Biochemist: The starting design is an antibody Fv against the ribonuclease VapC from Acidobacteriota.

Target sequence: MKIVLDTNVLVAAMIARGVCADLFERVIADHELMLSPHILGEFERVMISKFKFDKARVERSLALFRRVGQIVMPEPLAEPVCRDRDDDAVLALAQSSGADCLVTGDDDLLILGSFRRIPIISPRTFLTFEPLHDAE

Starting design: VH: QVQLQQSGADLVRPGASVKLSCTASGFVDTSTSTHWVKQRPEQGLEWIGRIKPYNDSTKYAPKFQDKATLTADTSSNTAYLQLSSLTSEDTAVYYCGRGFSIESWGQGTTLTVSS VL: DIVMTQSQKLMSTSVGDRVSITCKASQIVNKLLAWYQQKPGQSPKPLIYLASIRYTGVPDRFTGSGSGTDFTLTINNVQSDDLADYFCLQGYQYPDTFGAGTKLELK

Folding the sequences together gives this model.
């Protein structure tokens, strides 16, 4: 499957062992990780400014993401979708990459349930998840 | 399941500031928003704002934009509500909440602003 | 801001009855509506999210319905333990907004 992991999932995966770390390893082993400059840029900023990781450590993580993931330059959404407009960039990636699901812990994305038939699910749900369609 | 423990009741004087805390335990996810809600008997429940702990992104209700400041410390799983320039209108119970549609609530903190 | 209106401020009922508490949004909120129960001196307890989905541990006699602007919480077979305030919350558009609440009392 083609999987978009939101920035918060990537951050959680890199700072500790847990659900998001297990999820990341599963995605890179069995699926296609879809990425964008927006997600990579946010990851870098958050790891440096909030979590105080040194630049070399953050660069190793970014190098890993570029090696195991596929970088997409998404088309912007035609109209606003999320109540937090910064999240529209993540939806743009999901749509442009043809993602099979979007995994996030962000309430502003999770409240949508799905976007253009792309399920939006939590990290915990993904680890127990069977592929689903929104179309009934 | 997330459990939320809030700081204890506080009595403060007008013009002061106060910082209320909300500590999460159990299955805590740093990506989940923490919300703050004010309750007064005659005014009901008012949403103050929310913070996303992983990146410190905040949203405030317009009424609270100049009153409240939300912060978070992911190392201690603690969110904070700072209230400034306190008046008697700030006397209330303050709740923190987490998750989708505020599915977990703290026990509340009673703040009394009295001269 | 989206105004959530609960037109019934107080409802009196008897054990075993069926009651319906309404909540109306001033704009479309789709299904992004939650219901809460609050008893005196306690924090709110979640009942329903996404208009109709019960949280784990909430009895079947609580049902939520509606979408768009008109929402209903129905309590079947009312019990003495259901004496509380009930309020709705929309999470569709910032700022999140609550209804003023409906107090359910037993006669």
């Amino acid at each position: 499957m083609k999987i978009v992991l939101d920035t918060n999932v990537l951050v959680a995966a890199m700072i500790a062992r847990g659900v998001c770390a297990d999820l990341f390893e599963r995605v890179i082993a069995d699926h296609e990780l879809m990425l964008s400059p927006h997600i990579l840029g946010e990851f870098e900023r958050v790891m440096i400014s909030k979590f105080k990781f040194d630049k070399a450590r953050v660069e190793r993580s970014l190098a890993l993401f570029r090696r195991v993931g596929q970088i997409v330059m998404p088309e912007p959404l035609a109209e606003p979708v999320c109540r937090d407009r910064d999240d529209d960039a993540v939806l743009a990636l999901a749509q442009s990459s043809g993602a099979d699901c979007l995994v996030t812990g962000d309430d502003d994305l999770l409240i949508l349930g799905s976007f253009r038939r792309i399920p939006i699910i939590s990290p915990r749900t993904f680890l127990t998840f069977e592929p689903l369609h929104d179309a009934e | 399941q997330v459990q939320l423990q809030q700081s204890g009741a506080d009595l403060v004087r007008p013009g002061a500031s106060v910082k209320l805390s909300c500590t999460a335990s159990g299955f805590v996810d740093t990506s989940t928003s923490t919300h703050w809600v004010k309750q007064r008997p005659e005014q009901g429940l008012e949403w103050i704002g929310r913070i996303k702990p992983y990146n410190d992104s905040t949203k405030y209700a317009p009424k609270f934009q100049d009153k409240a400041t939300l912060t978070a410390d992911t190392s201690s799983n603690t969110a904070y509500l700072q209230l400034s320039s306190l008046t008697s209108e700030d006397t209330a119970v303050y709740y923190c909440g987490r998750g989708f549609s505020i599915e977990s609530w703290g026990q509340g903190t009673t703040l009394t602003v009295s001269s | 801001d989206i105004v959530m209106t609960q037109s019934q401020k107080l409802m009196s009922t008897s054990v075993g009855d069926r009651v319906s508490i309404t909540c109306k949004a001033s704009q479309i909120v789709n299904k992004l509506l939650a219901w809460y129960q609050q008893k005196p001196g306690q924090s709110p307890k979640p009942l329903i999210y996404l208009a109709s989905i019960r949280y784990t541990g909430v009895p079947d006699r609580f049902t939520g319905s509606g979408s768009g602007t008109d929402f209903t919480l129905t309590i079947n077979n009312v019990q003495s333990d259901d004496l509380a305030d009930y309020f709705c919350l929309q999470g569709y558009q910032y700022p999140d907004t609550f209804g003023a609440g409906t107090k359910l009392e037993l006669k």

How does it sit?

Structural biologist: All structures and outcomes here are computed, and none has been measured. Numbering runs sequentially along each chain; H: and L: mark the heavy and light chains, and target residues have no prefix.

H:Arg50 and H:Lys52 face an acidic patch formed by Asp84, Asp87, Asp106 and Asp108. On either side, H:Asp56 pairs with Lys50 and L:Asp96 with Arg83. H:Tyr54 hydrogen-bonds to Glu42, while H:Phe100 and L:Leu32 cover hydrophobic Ile111. This design is our template until a variant outperforms it.

Biochemist: What happens with H:D29G and L:Y94Q?

Structural biologist: Predicted affinity decreases sharply. H:Asp29 has no stable contact in the template, whereas L:Tyr94 rests against Arg83 and hydrogen-bonds to Asp108. Losing that ring is a plausible cause, but the variant cannot be placed reliably, and either mutation could contribute.

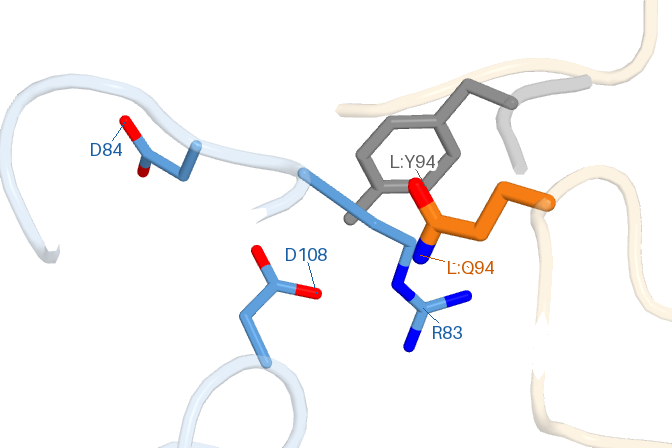
L:Y94Q is shown near Arg83, Asp84 and Asp108, with the old side chain gray, the new one orange and target residues blue. These views use one predicted model apiece and draw its polar contacts as dashes; only those that persist from model to model count as bonds in the text.

Biochemist: And H:K52Y with H:S57R?

Structural biologist: The pair is predicted to be very damaging. H:Lys52 forms salt bridges across the acidic patch, while H:Ser57 only grazes Asp84. No dependable binding mode emerges for the variant. Presumably neutral tyrosine cannot satisfy those aspartates, and a nearby arginine does not compensate.

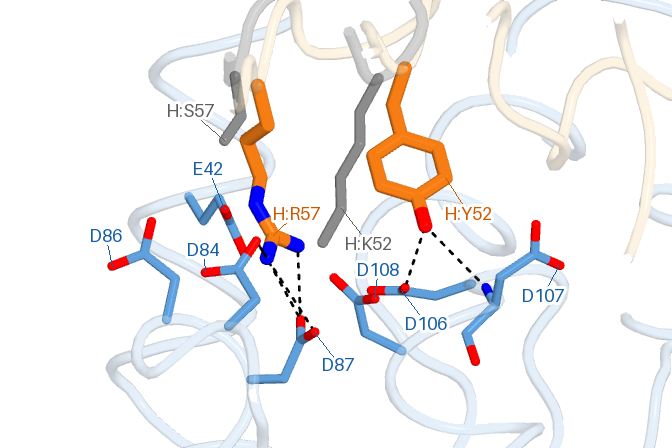
H:K52Y and H:S57R appear with target residues including Asp84, Asp87, Asp106 and Asp108.

Biochemist: What about H:D56G alone?

Structural biologist: It underperforms badly in silico. H:Asp56 lies against Lys50 and pairs with its charge, and glycine has no side chain to do either. The variant's placement is uncertain, but the lost salt bridge, perhaps with a looser loop, could explain the result.

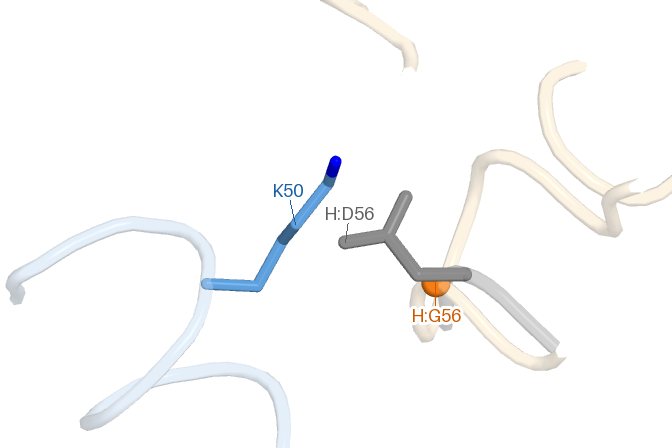
H:D56G is shown beside the target's Lys50.

Biochemist: How do H:F27Q and H:T32N fare?

Structural biologist: They are predicted to be harmful. Both original residues barely reach the target. H:Gln27 now hydrogen-bonds to Arg124 and H:Asn32 to the Gly105 backbone, while H:Lys52 loses its packing against Asp106. New hydrogen bonds may gain little when they merely replace bonds to water.

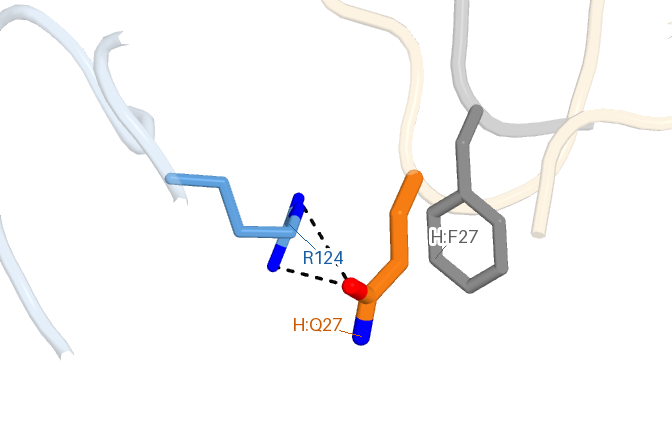
H:F27Q is drawn with Arg124.

Biochemist: What do H:Y54F and H:F100I do?

Structural biologist: Predicted affinity increases greatly, and this variant becomes the template. Without the hydroxyl, H:Phe54 trades its hydrogen bond to Glu42 for packing and stays against Thr7 and Asn8. H:Ile100 touches Asp107 and Ile111, where phenylalanine touches Leu110 and Ile111.

Elsewhere, L:Leu50 reaches Ile111 and L:Tyr94 hydrogen-bonds to Asp84, although H:Arg50 and H:Lys52 lose their salt bridges to Asp108. The smaller isoleucine may let the light chain settle closer, but neither mutation is tested alone.

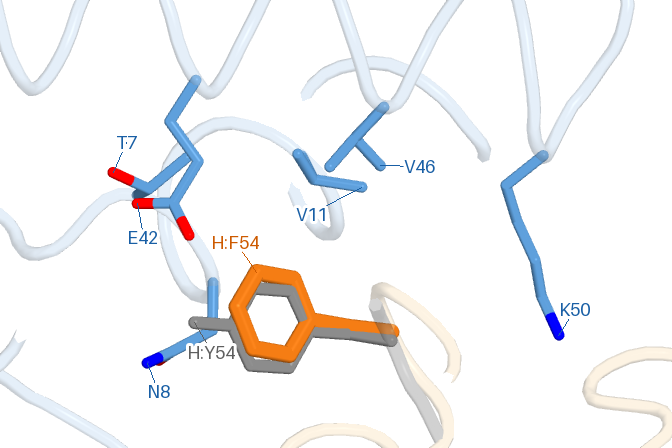
H:Y54F is shown among Thr7, Asn8, Val11, Glu42, Val46 and Lys50.

Biochemist: On that template, what does L:D96N do?

Structural biologist: Predicted affinity decreases. Asparagine is about the size of aspartate but neutral, and the salt bridge with Arg83 fades to a glancing contact. L:Leu50 also leaves Ile111 and L:Tyr94 leaves Asp84. Despite some heavy-chain gains, the charge seems important for seating the light chain.

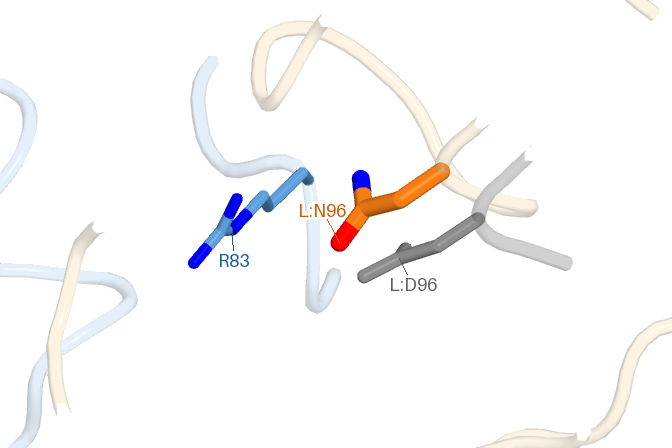
L:D96N appears next to Arg83.

Biochemist: How about H:D56Q with L:G91I?

Structural biologist: That is predicted to be severely harmful. In the template, H:Asp56 pairs with Lys50 and the L:Gly91 backbone hydrogen-bonds to Arg83. Glutamine removes the charge, and isoleucine may crowd that close backbone approach. Both are inferences, since the variant has no trustworthy modelled position.

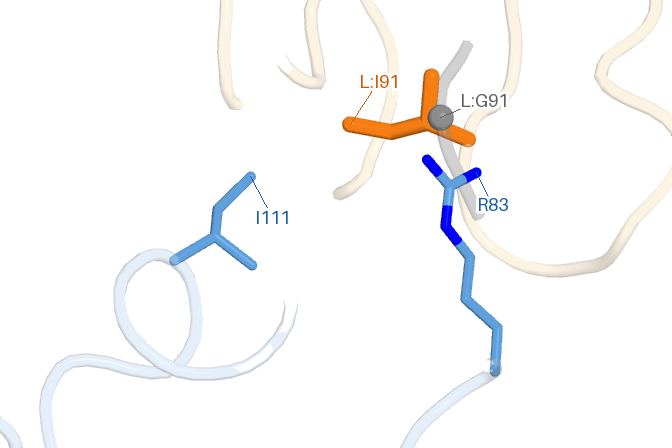
L:G91I is shown with Arg83 and Ile111.

Biochemist: And H:T32S with H:R50Y?

Structural biologist: This variant underperforms by a wide margin in silico. H:Ser32 gains a hydrogen bond to Asp107, which threonine only brushes. However, the H:Arg50 salt bridge to Asp84 gives way to a tyrosine that hardly reaches Asp108, and L:Tyr94 loses Asp84 too. Leaving that aspartate without these partners probably outweighs the gains, including new packing against Val46.

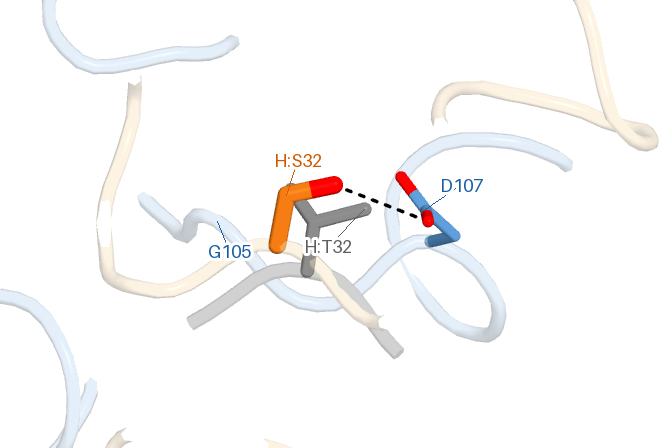
H:T32S is drawn near Gly105 and Asp107.

Biochemist: What comes of H:K59N and L:Y94D?

Structural biologist: Predicted affinity decreases steeply. Position H:59 loses only a faint contact with Asp84. L:Asp94 gains a salt bridge to Arg83 but gives up tyrosine's hold on Asp84, while H:Arg50 switches from Asp84 to Asp108 and sits near the like-charged Arg83. An extra carboxylate beside an acidic patch may upset the whole charge network.

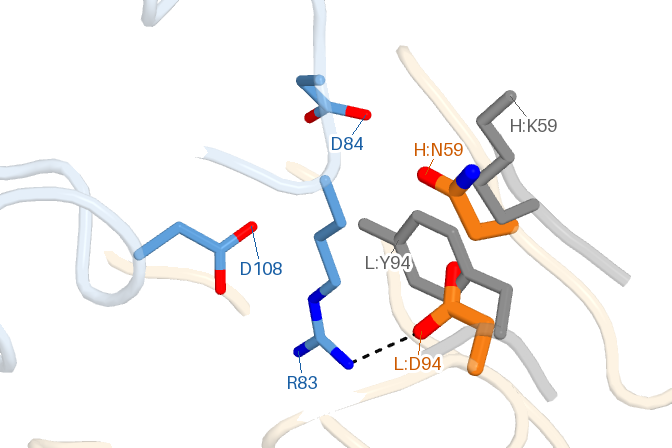
L:Y94D and H:K59N appear with Arg83, Asp84 and Asp108.

Biochemist: What if H:T32S is combined with L:D96N?

Structural biologist: The combination is predicted to be damaging. H:Ser32 makes no lasting contact here, and the Arg83 salt bridge disappears again. The outcome resembles that of L:D96N alone, suggesting that serine matters little and that H:R50Y is the main liability in the earlier pair.

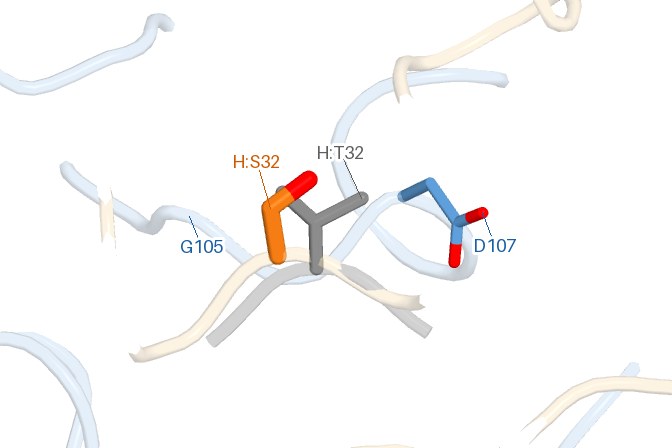
H:T32S in this variant is shown alongside Gly105 and Asp107.

Biochemist: What about H:F54Y with L:L32F?

Structural biologist: Together they are predicted to be advantageous, and both enter the template. The restored H:Tyr54 keeps the ring's packing and regains its hydrogen bond to Glu42. L:Phe32 spans Ile111 and Leu112, whereas leucine reaches only Ile111. The polar bond, the wider hydrophobic cover or both could be responsible.

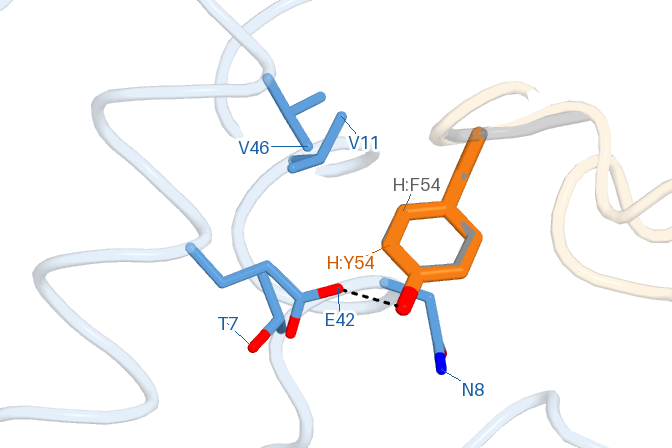
H:F54Y is drawn among Thr7, Asn8, Val11, Glu42 and Val46.

Biochemist: And H:S31A?

Structural biologist: It outperforms the template in silico and is carried forward. Alanine keeps serine's contacts with Asn8 and Gly105 and adds Asp106. Its neighbours engage too: H:Asp29 meets Gly105, H:Thr32 hydrogen-bonds to that glycine's backbone, and the H:Ser33 backbone bonds to Asp107. H:Tyr54 and H:Ile100 lose some packing, but removing the hydroxyl appears to let the first heavy-chain loop fit more snugly.

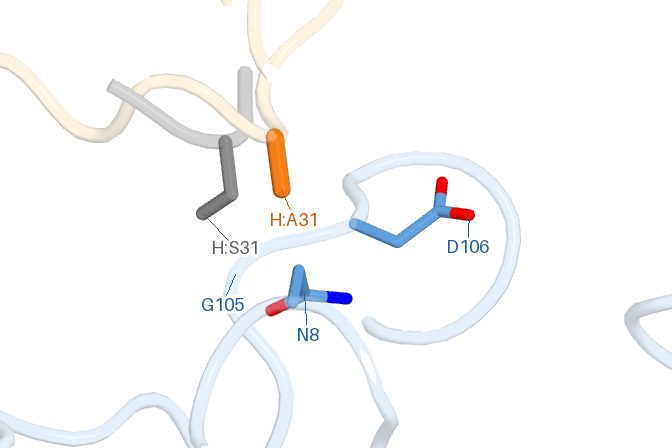
H:S31A appears with Asn8, Gly105 and Asp106.

Biochemist: What does L:D96R do?

Structural biologist: It is predicted to be highly damaging. The salt bridge is replaced by a positive charge close to Arg83, so repulsion is a likely cause. H:Asp29 and H:Thr32 also lose their hold on Gly105, and new contacts with Asp108 do not make up the difference.

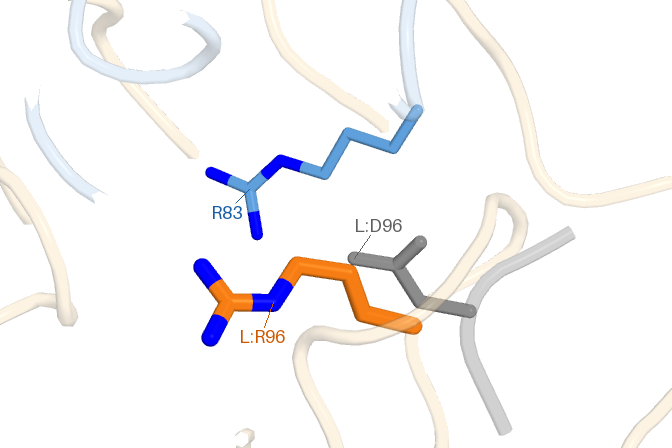
L:D96R is shown beside Arg83.

Biochemist: And L:D96Y?

Structural biologist: Predicted affinity decreases greatly. Tyrosine lies against Arg83 and hydrogen-bonds to it but cannot form the salt bridge, and the same Gly105 contacts are lost. Since asparagine, arginine and tyrosine all fall short, this position appears to need negative charge rather than contact alone.

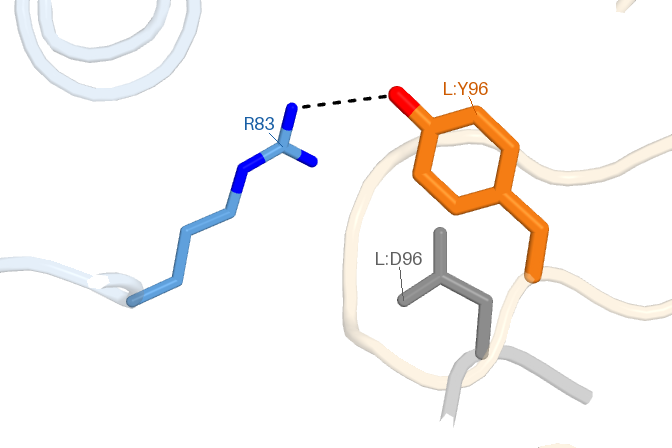
L:D96Y is drawn with Arg83.

Biochemist: Which design ranks highest overall?

Structural biologist: The one carrying H:S31A, H:F100I and L:L32F, with tyrosine back at H:54. It far outperforms the starting design in silico, and its interface is predicted with confidence.

Its sequence is: VH: QVQLQQSGADLVRPGASVKLSCTASGFVDTATSTHWVKQRPEQGLEWIGRIKPYNDSTKYAPKFQDKATLTADTSSNTAYLQLSSLTSEDTAVYYCGRGISIESWGQGTTLTVSS VL: DIVMTQSQKLMSTSVGDRVSITCKASQIVNKFLAWYQQKPGQSPKPLIYLASIRYTGVPDRFTGSGSGTDFTLTINNVQSDDLADYFCLQGYQYPDTFGAGTKLELK

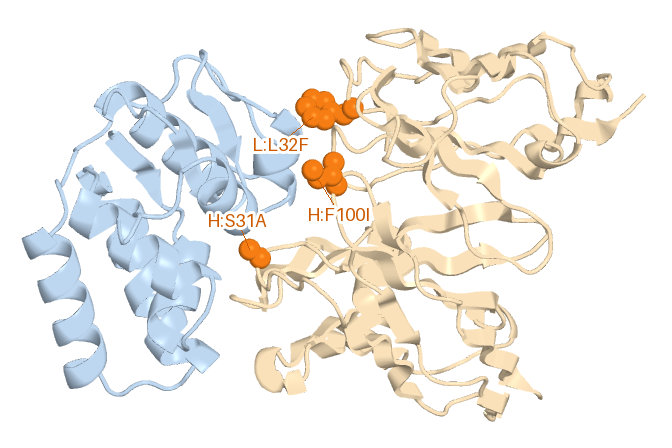
The whole final complex is shown with the target pale blue, the binder pale orange and the side chains that differ from the start as orange spheres.

Biochemist: So what does this target want from a binder?

Structural biologist: The predictions favor matched charges: positive H:Arg50 and H:Lys52 against Asp84, Asp106 and Asp108, and negative H:Asp56 and L:Asp96 against Lys50 and Arg83. The binder's aspartates have the clearest support, because each is mutated alone.

Around them, the models prefer a small alanine at H:31 against Gly105 and Asp106, and hydrophobic cover for Leu110, Ile111 and Leu112 from H:Ile100 and L:Phe32. They also keep an aromatic ring at H:54, tyrosine at L:94 and glycine at L:91. Apart from the alanine, these preferences rest on paired mutations.

The predictions argue against neutralizing or reversing the salt-bridging residues and, less directly, against bulk at L:91 or an acid at L:94. In these variants, a new hydrogen bond is no dependable substitute for a well-placed charge.